The starting design is a nanobody set against a NIPSNAP domain-containing protein, with all three CDR loops in contact.

Target sequence: MLTCIIRYDIDPTKRAAFEQYARNWGQCIPRNGADLIGYFSPREGSSTLAYGIYNIDDLAAYERYRASLAADPLGRENYEFAMTEKFIRAEDRTWLARVDQG

Starting nanobody: EVQLVESGGGVVQPGGSLRLSCAASGFRVLLYPLYWYRQAAGIERELIASIDILDYTDYVDSVKGRFTISRDNSENTMYLQMNSLRAEDTGLYYCAKSRIQSSLLLDPTESDVDVWGQGTLVTVSS

Here is the predicted structure of the unmutated complex.
């Protein structure tokens, strides 16, 4: 099982738009086959650091998820929303293995 | 070893077409943004086409409507279909891999590239 962490640097004057973007992905991600852990917007400390986090079984499942997501109209609409409103200043994805806590 | 190997360059007449291929090894193209750059003689290398991890694409204005970037995840290969070629399209064409697994929400810079191909020459002449 893989965990994808998406780290965002957002425009702090546009946090509400980022949160709507996150709610839209909150619908798309689970219905297209990934296990959404959550989206997290800035609260205390940094005003620009945000995260989206989900699990997926392996790279084969990820490929199927991506194909399914590409066909989801809300996914396309959400991407265009971000391109237009420019609330994300930087984005990076990291693939991690969960450390078992016993 | 991480490698990108371009092929498909050659000599064509104006108005002609070429399809460039960029075969990847040592990583999965599915996980990274990929780019085509070109370099004419005496000019800095320029970004001409991008494809992100969600298969969204972007192009420099001079190639929009004529060039199409695409990716085949099962073949681990990226392509550039070049139609309606013009003399100003002559140059060395490079494929490139992003260091960062991001969408095309942000404009890439050359500092975001960690792997370059060797380049394939395209010559458009009458």
């Amino acid at each position: 099982m893989l965990t994808c962490i998406i780290r965002y640097d957002i425009d702090p004057t546009k946090r509400a738009a980022f949160e709507q973007y996150a709610r839209n992905w909150g619908q798309c991600i689970p219905r297209n086959g990934a296990d959404l852990i959550g989206y997290f917007s800035p609260r205390e400390g940094s005003s620009t650091l945000a995260y989206g986090i989900y699990n997926i079984d392996d790279l084969a499942a990820y490929e199927r998820y991506r194909a399914s997501l590409a066909a989801d109209p809300l996914g396309r609409e959400n991407y265009e929303f971000a391109m237009t409103e420019k609330f994300i200043r930087a984005e990076d994805r990291t693939w991690l293995a969960r450390v078992d806590q016993g | 070893e991480v490698q990108l190997v371009e092929s498909g360059g050659g000599v064509v007449q104006p108005g002609g077409s070429l399809r460039l291929s960029c075969a990847a090894s040592g990583f999965r193209v599915l996980l990274y943004p990929l780019y085509w750059y070109r370099q004419a003689a005496g000019i800095e290398r320029e970004l001409i086409a991008s494809i992100d991890i969600l298969d969204y694409t972007d192009y420099v204005d001079s190639v929009k409507g004529r060039f199409t970037i695409s990716r085949d995840n099962s073949e681990n290969t990226m392509y550039l279909q070049m139609n309606s070629l013009r003399a100003e399209d002559t140059g060395l064409y490079y494929c490139a891999k992003s260091r960062i697994q991001s969408s095309l929400l942000l404009d890439p810079t050359e500092s975001d590239v960690d792997v370059w191909g060797q380049g394939t020459l395209v010559t458009v002449s009458s």

Residues are numbered sequentially along each chain, not by an antibody scheme. In CDR1, Leu30 rests against target Tyr62 and Glu63, and Leu31 against target Tyr62 and Trp95. CDR2 meets the target's helices around Arg66 and Tyr79, while CDR3 hydrogen-bonds to a target strand at Glu91, Arg93 and Trp95. All structures and outcomes here are predicted rather than measured. Each candidate is built on the current lead and compared with it.

Problem: What does Tyr56→Lys/Leu104→Ile do to the starting design?

Solution: Computed binding goes down. In CDR2, Tyr56 touches target Arg76 and Tyr79, whereas lysine keeps only Tyr79. In CDR3, Ile104 finds new packing against target Ile88 and Ala90, but the two effects cannot be separated.

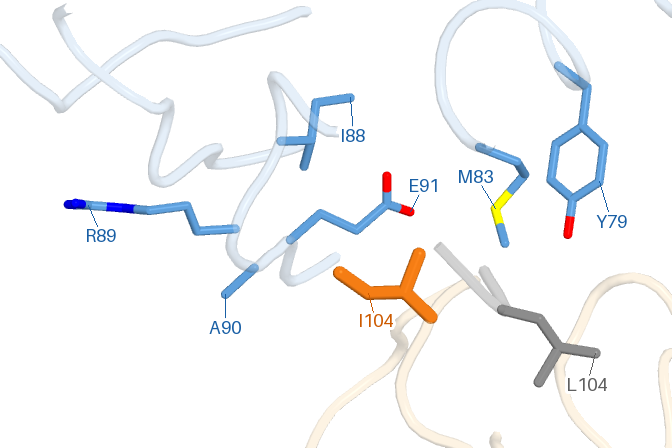
Leu104→Ile near target Ile88 and Ala90, with the old side chain gray, the new one orange and target residues blue. In every panel, a dashed line is a polar contact in that particular model; the text counts only contacts that most of the models share.

Problem: How does CDR1 take two aromatic rings, Leu30→Phe/Leu31→Tyr?

Solution: Computed binding holds about level, so the lead stays. Phe30 adds packing against target Arg66, while Tyr31 trades target Trp95 for Leu59 and a hydrogen bond to Glu63. Gains and losses may cancel.

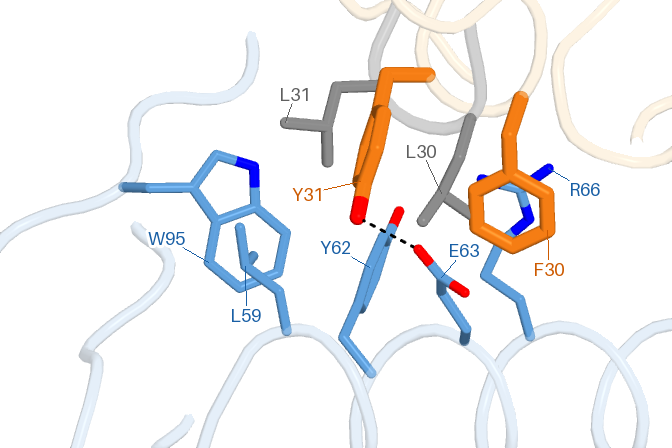
Leu30→Phe/Leu31→Tyr among target Leu59, Tyr62, Glu63, Arg66 and Trp95.

Problem: What about Leu30→Tyr/Ser103→Arg?

Solution: Computed binding drops, and the nanobody cannot be placed reliably. Disturbing Leu30's packing or the hydrogen bond from CDR3's Ser103 to target Glu91 could be responsible.

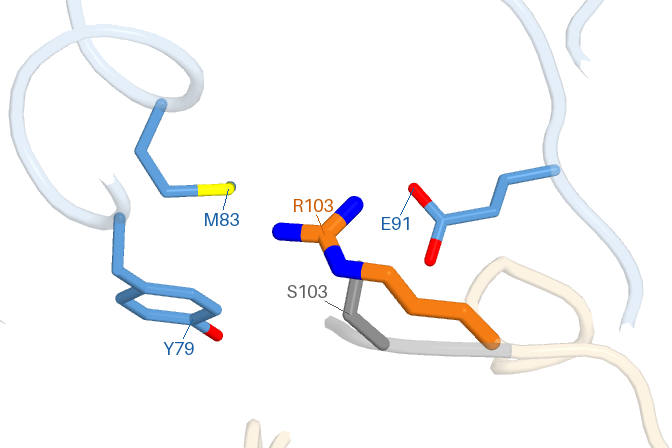
Ser103→Arg with target Tyr79, Met83 and Glu91.

Problem: Does Ile100→Thr in CDR3 make a difference?

Solution: Computed binding goes up, making this the current lead. Isoleucine only grazes target Glu91 and Asp92, but threonine settles against Asp92, and neighboring Gln101 gains a backbone hydrogen bond to that same residue. A smaller, polar side chain plausibly suits this acidic stretch.

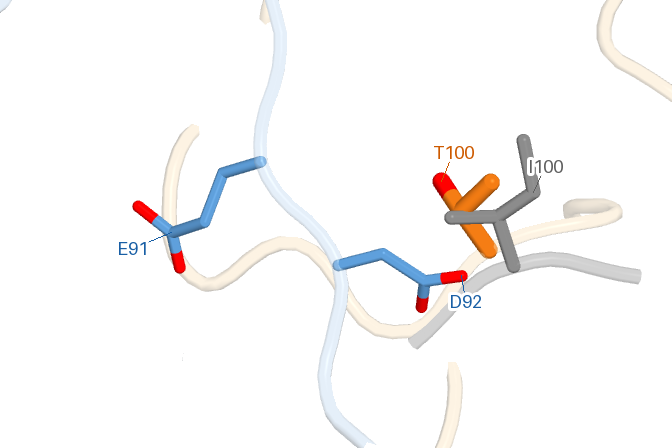
Ile100→Thr beside target Glu91 and Asp92.

Problem: What comes of Leu30→Ile/Asp52→Glu?

Solution: Computed binding is little changed, and neither mutation is kept. Ile30 preserves the packing but loses a backbone hydrogen bond to target Arg66. In CDR2, Glu52 touches target Tyr79 without aspartate's hydrogen bond. A new salt bridge from binder Arg28 to target Glu63 may compensate.

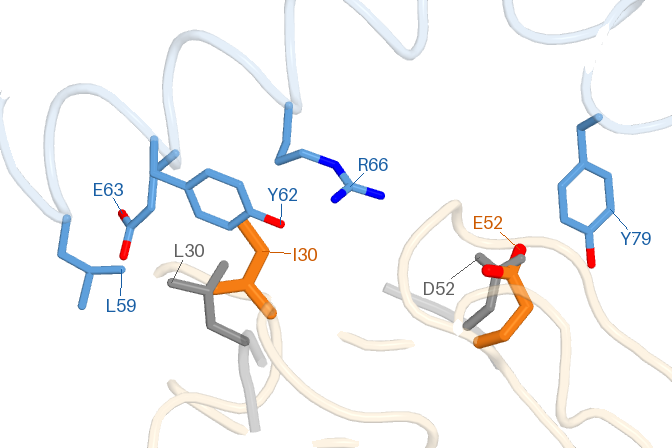
Leu30→Ile/Asp52→Glu with target Tyr62, Glu63, Arg66 and Tyr79.

Problem: How does CDR3 respond to Gln101→Trp/Leu105→Ser?

Solution: The pair lowers computed binding. Trp101 lies against target Glu91 and Arg93 but lacks Gln101's hydrogen bonds to target Asp92, Arg93 and Trp95. Position 105 also loses its backbone hydrogen bond to target Tyr79. Either loss could matter.

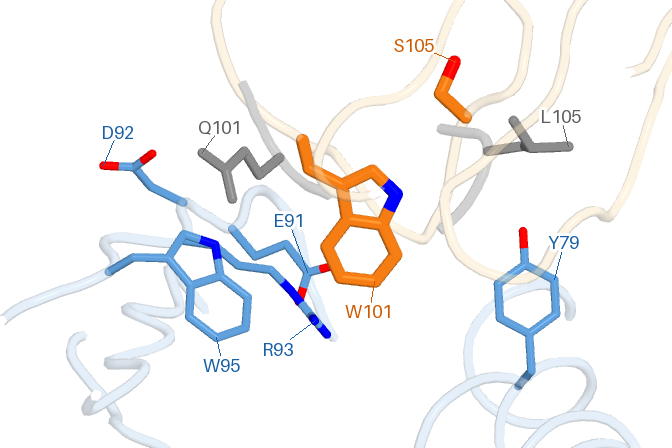
Gln101→Trp/Leu105→Ser with target Tyr79, Glu91, Asp92, Arg93 and Trp95.

Problem: What happens with Leu30→Gln alone?

Solution: Computed binding falls. Glutamine hydrogen-bonds to target Glu63 but gives up leucine's packing against Tyr62 and Arg66, suggesting that nonpolar contact is worth more here than an added hydrogen bond.

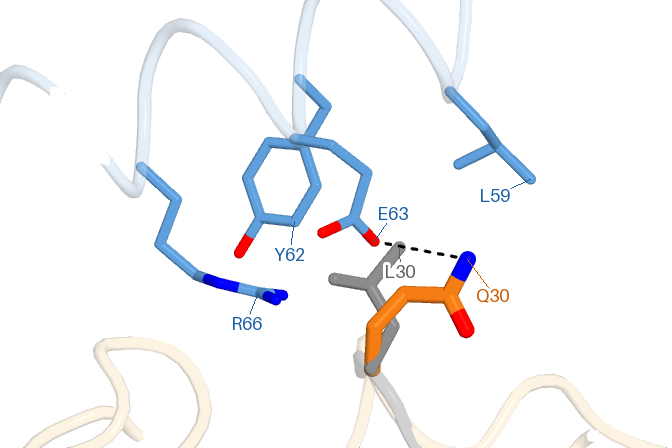
Leu30→Gln beside target Tyr62, Glu63 and Arg66.

Problem: And two lysines, Leu30→Lys/Tyr56→Lys?

Solution: Computed binding goes down sharply, with no trustworthy pose to inspect. Both original residues lie against target helices, and charges may be costly where they would have to shed water.

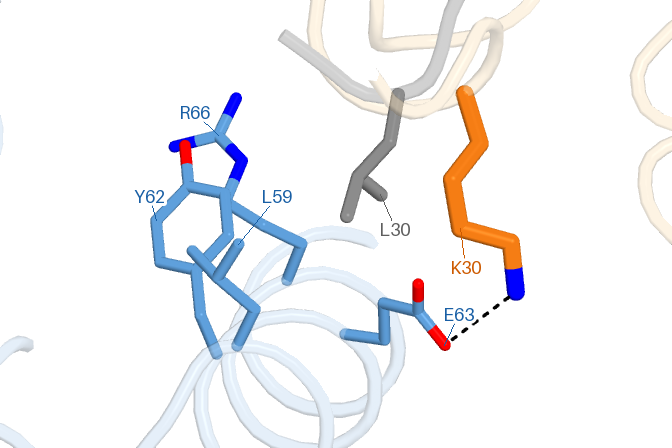
Leu30→Lys with target Tyr62, Glu63 and Arg66.

Problem: Where does Tyr56→Leu take the design?

Solution: Far down in computed binding. Like lysine earlier, leucine keeps target Tyr79 and loses Arg76; binder Thr100 also slips off target Asp92. Hydrophobicity alone apparently cannot replace tyrosine's broad ring.

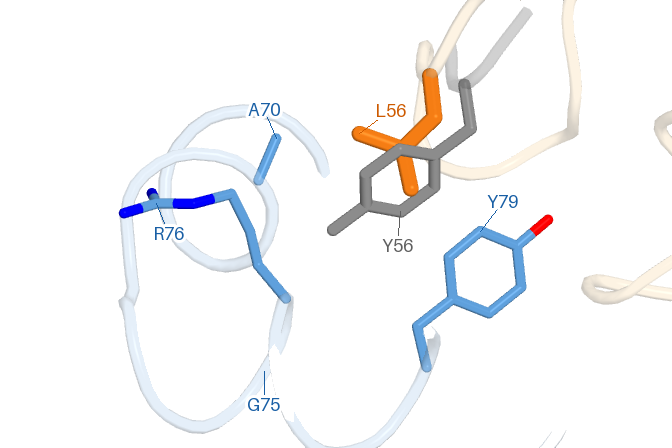
Tyr56→Leu near target Arg76 and Tyr79.

Problem: What is the effect of Gln101→Tyr?

Solution: Computed binding declines. The ring touches target Arg93 and Trp95, but the hydrogen bonds to the strand disappear, as they do with tryptophan. Packing seems a poor substitute for them.

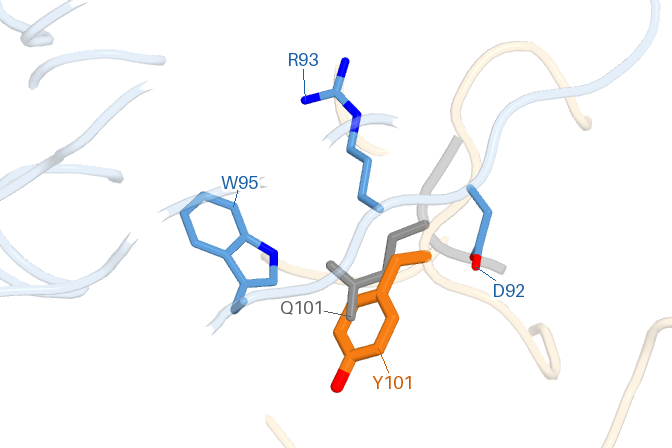
Gln101→Tyr with target Asp92, Arg93 and Trp95.

Problem: Does Leu106→Phe in CDR3 change anything?

Solution: Computed binding stays roughly the same, and leucine remains. Phenylalanine extends the contact from target Ala90 to Ile88 and Arg89, so a wider footprint need not bring a gain.

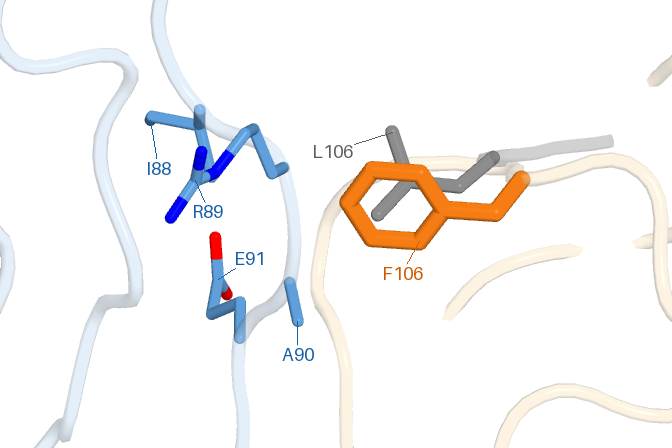
Leu106→Phe beside target Ile88, Arg89 and Ala90.

Problem: How does Leu54→Ser in CDR2 fare?

Solution: Computed binding rises, and Ser54 joins Thr100 in the current lead. Leucine leans on target Arg66 and Leu69, whereas serine hydrogen-bonds to Arg66. A small polar partner probably suits that charged side chain better.

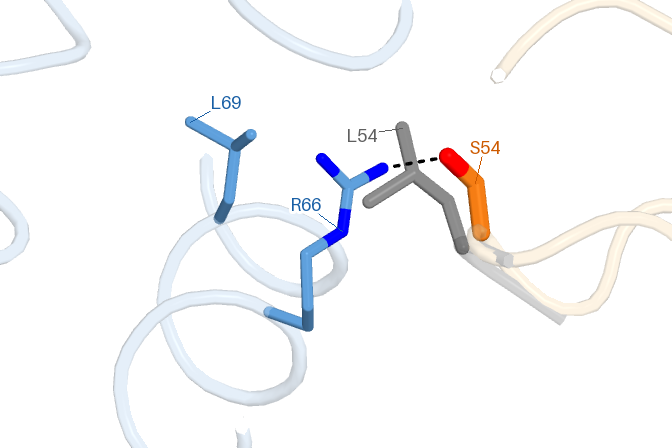
Leu54→Ser with target Arg66 and Leu69.

Problem: What does Leu31→His do in CDR1?

Solution: It sends computed binding steeply down. Histidine still touches target Tyr62 and Trp95, but binder Gln101 loses its hydrogen bonds to target Asp92 and Trp95. The disturbance appears to spread to CDR3.

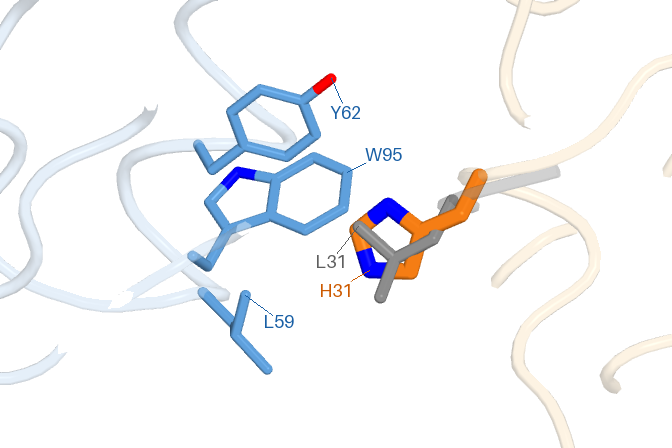
Leu31→His among target Leu59, Tyr62 and Trp95.

Problem: What about leucine's isomer, with Leu31→Ile?

Solution: Computed binding again drops a long way. Isoleucine meets the same target Tyr62 and Trp95, so the contacts do not explain the loss. Branching nearer the backbone may fit poorly.

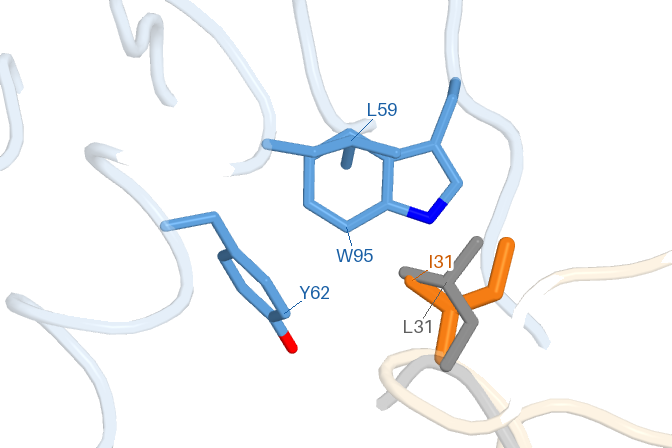
Leu31→Ile among target Leu59, Tyr62 and Trp95.

Problem: What follows from Ser102→Arg in CDR3?

Solution: A large fall in computed binding. Serine sits against target Glu91; arginine forms a salt bridge with target Asp92 but also approaches target Arg7. Binder Thr100 loses its packing against Asp92, and Gln101 its hydrogen bond there. Repulsion and these losses likely outweigh the bridge.

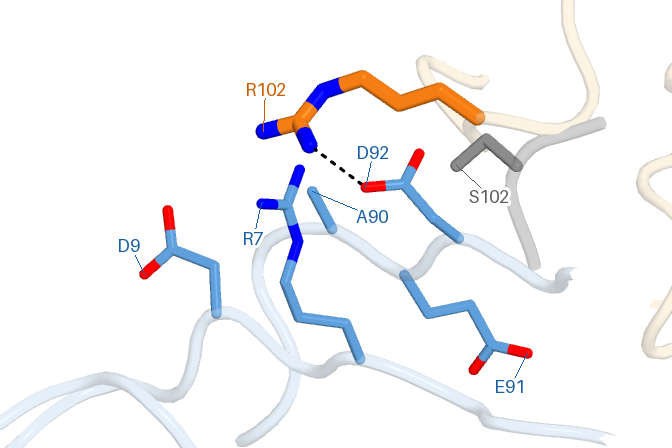
Ser102→Arg near target Arg7, Glu91 and Asp92, with the old binder laid onto the new pose.

Problem: How does Leu31→Asn compare with the current lead?

Solution: Computed binding plunges, and no dependable pose emerges. A short amide probably cannot replace leucine against the rings of target Tyr62 and Trp95.

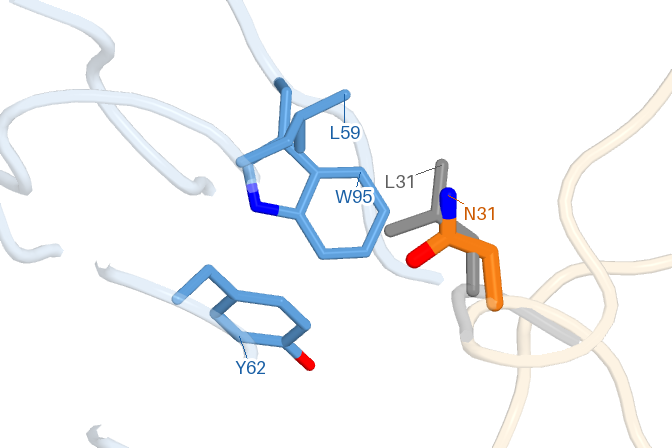
Leu31→Asn with target Leu59, Tyr62 and Trp95.

Problem: What does Arg28→Leu/Asp52→Asn bring?

Solution: Computed binding goes up, and both mutations are kept. Position 28 in CDR1 still only brushes target Leu59, and position 52 still hydrogen-bonds to target Tyr79. Binder Ser54 gains contact with Tyr79, while Leu105 loses its hydrogen bond there and Tyr56 leaves target Arg76. These shifts do not clearly explain the gain, and neither mutation can take sole credit.

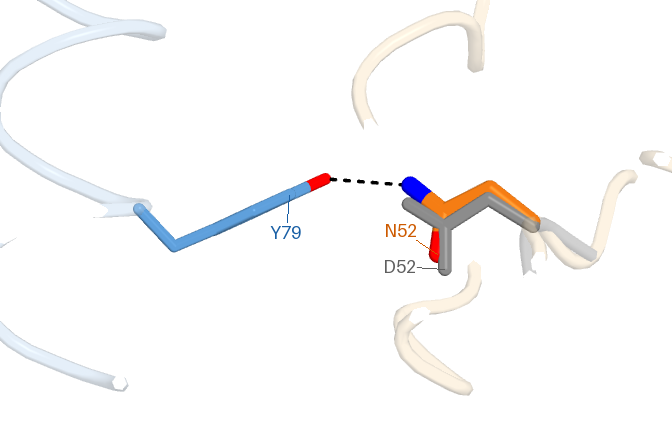
Asp52→Asn beside target Tyr79.

That candidate is the best overall. It carries Arg28→Leu/Asp52→Asn/Leu54→Ser/Ile100→Thr, with a confidently modelled interface and computed binding far above the start.

Final nanobody: EVQLVESGGGVVQPGGSLRLSCAASGFLVLLYPLYWYRQAAGIERELIASINISDYTDYVDSVKGRFTISRDNSENTMYLQMNSLRAEDTGLYYCAKSRTQSSLLLDPTESDVDVWGQGTLVTVSS

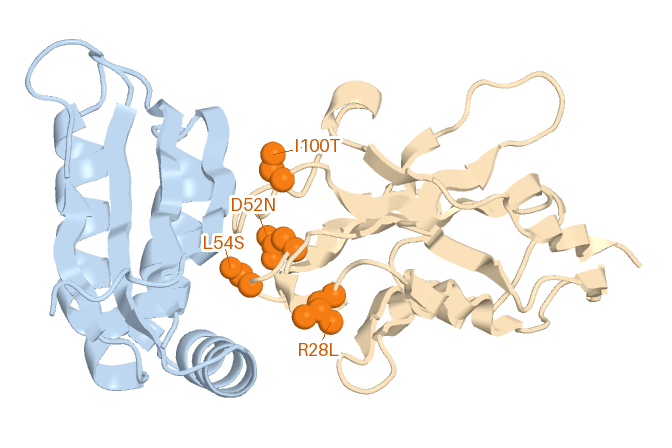
The final complex, with the target pale blue, the binder pale orange and the mutated side chains as orange spheres.

Against this target, the predictions favor nonpolar packing from CDR1 around target Tyr62 and Trp95. Keep leucine at binder position 31: histidine, isoleucine and asparagine are all costly, though tyrosine is tolerated alongside Phe30. Position 30 suits leucine and accepts phenylalanine or isoleucine in the pairs tried, while every candidate with a polar group there loses ground.

In CDR2, they favor a small hydrogen-bonding residue at 54 for target Arg66, with Tyr56 and a hydrogen-bond partner at 52 facing target Tyr79. Uncharged Leu28 and Asn52 are preferred as a pair.

In CDR3, they favor modest polar side chains along the target strand from Glu91 to Trp95, namely binder Thr100, Gln101, Ser102 and Ser103. Beside them, Leu104 covers target Tyr79, Ala82, Met83 and Ile88. Avoid aromatic rings at 101, which cost hydrogen bonds, and arginine at 102, which brings positive charge close to target Arg7.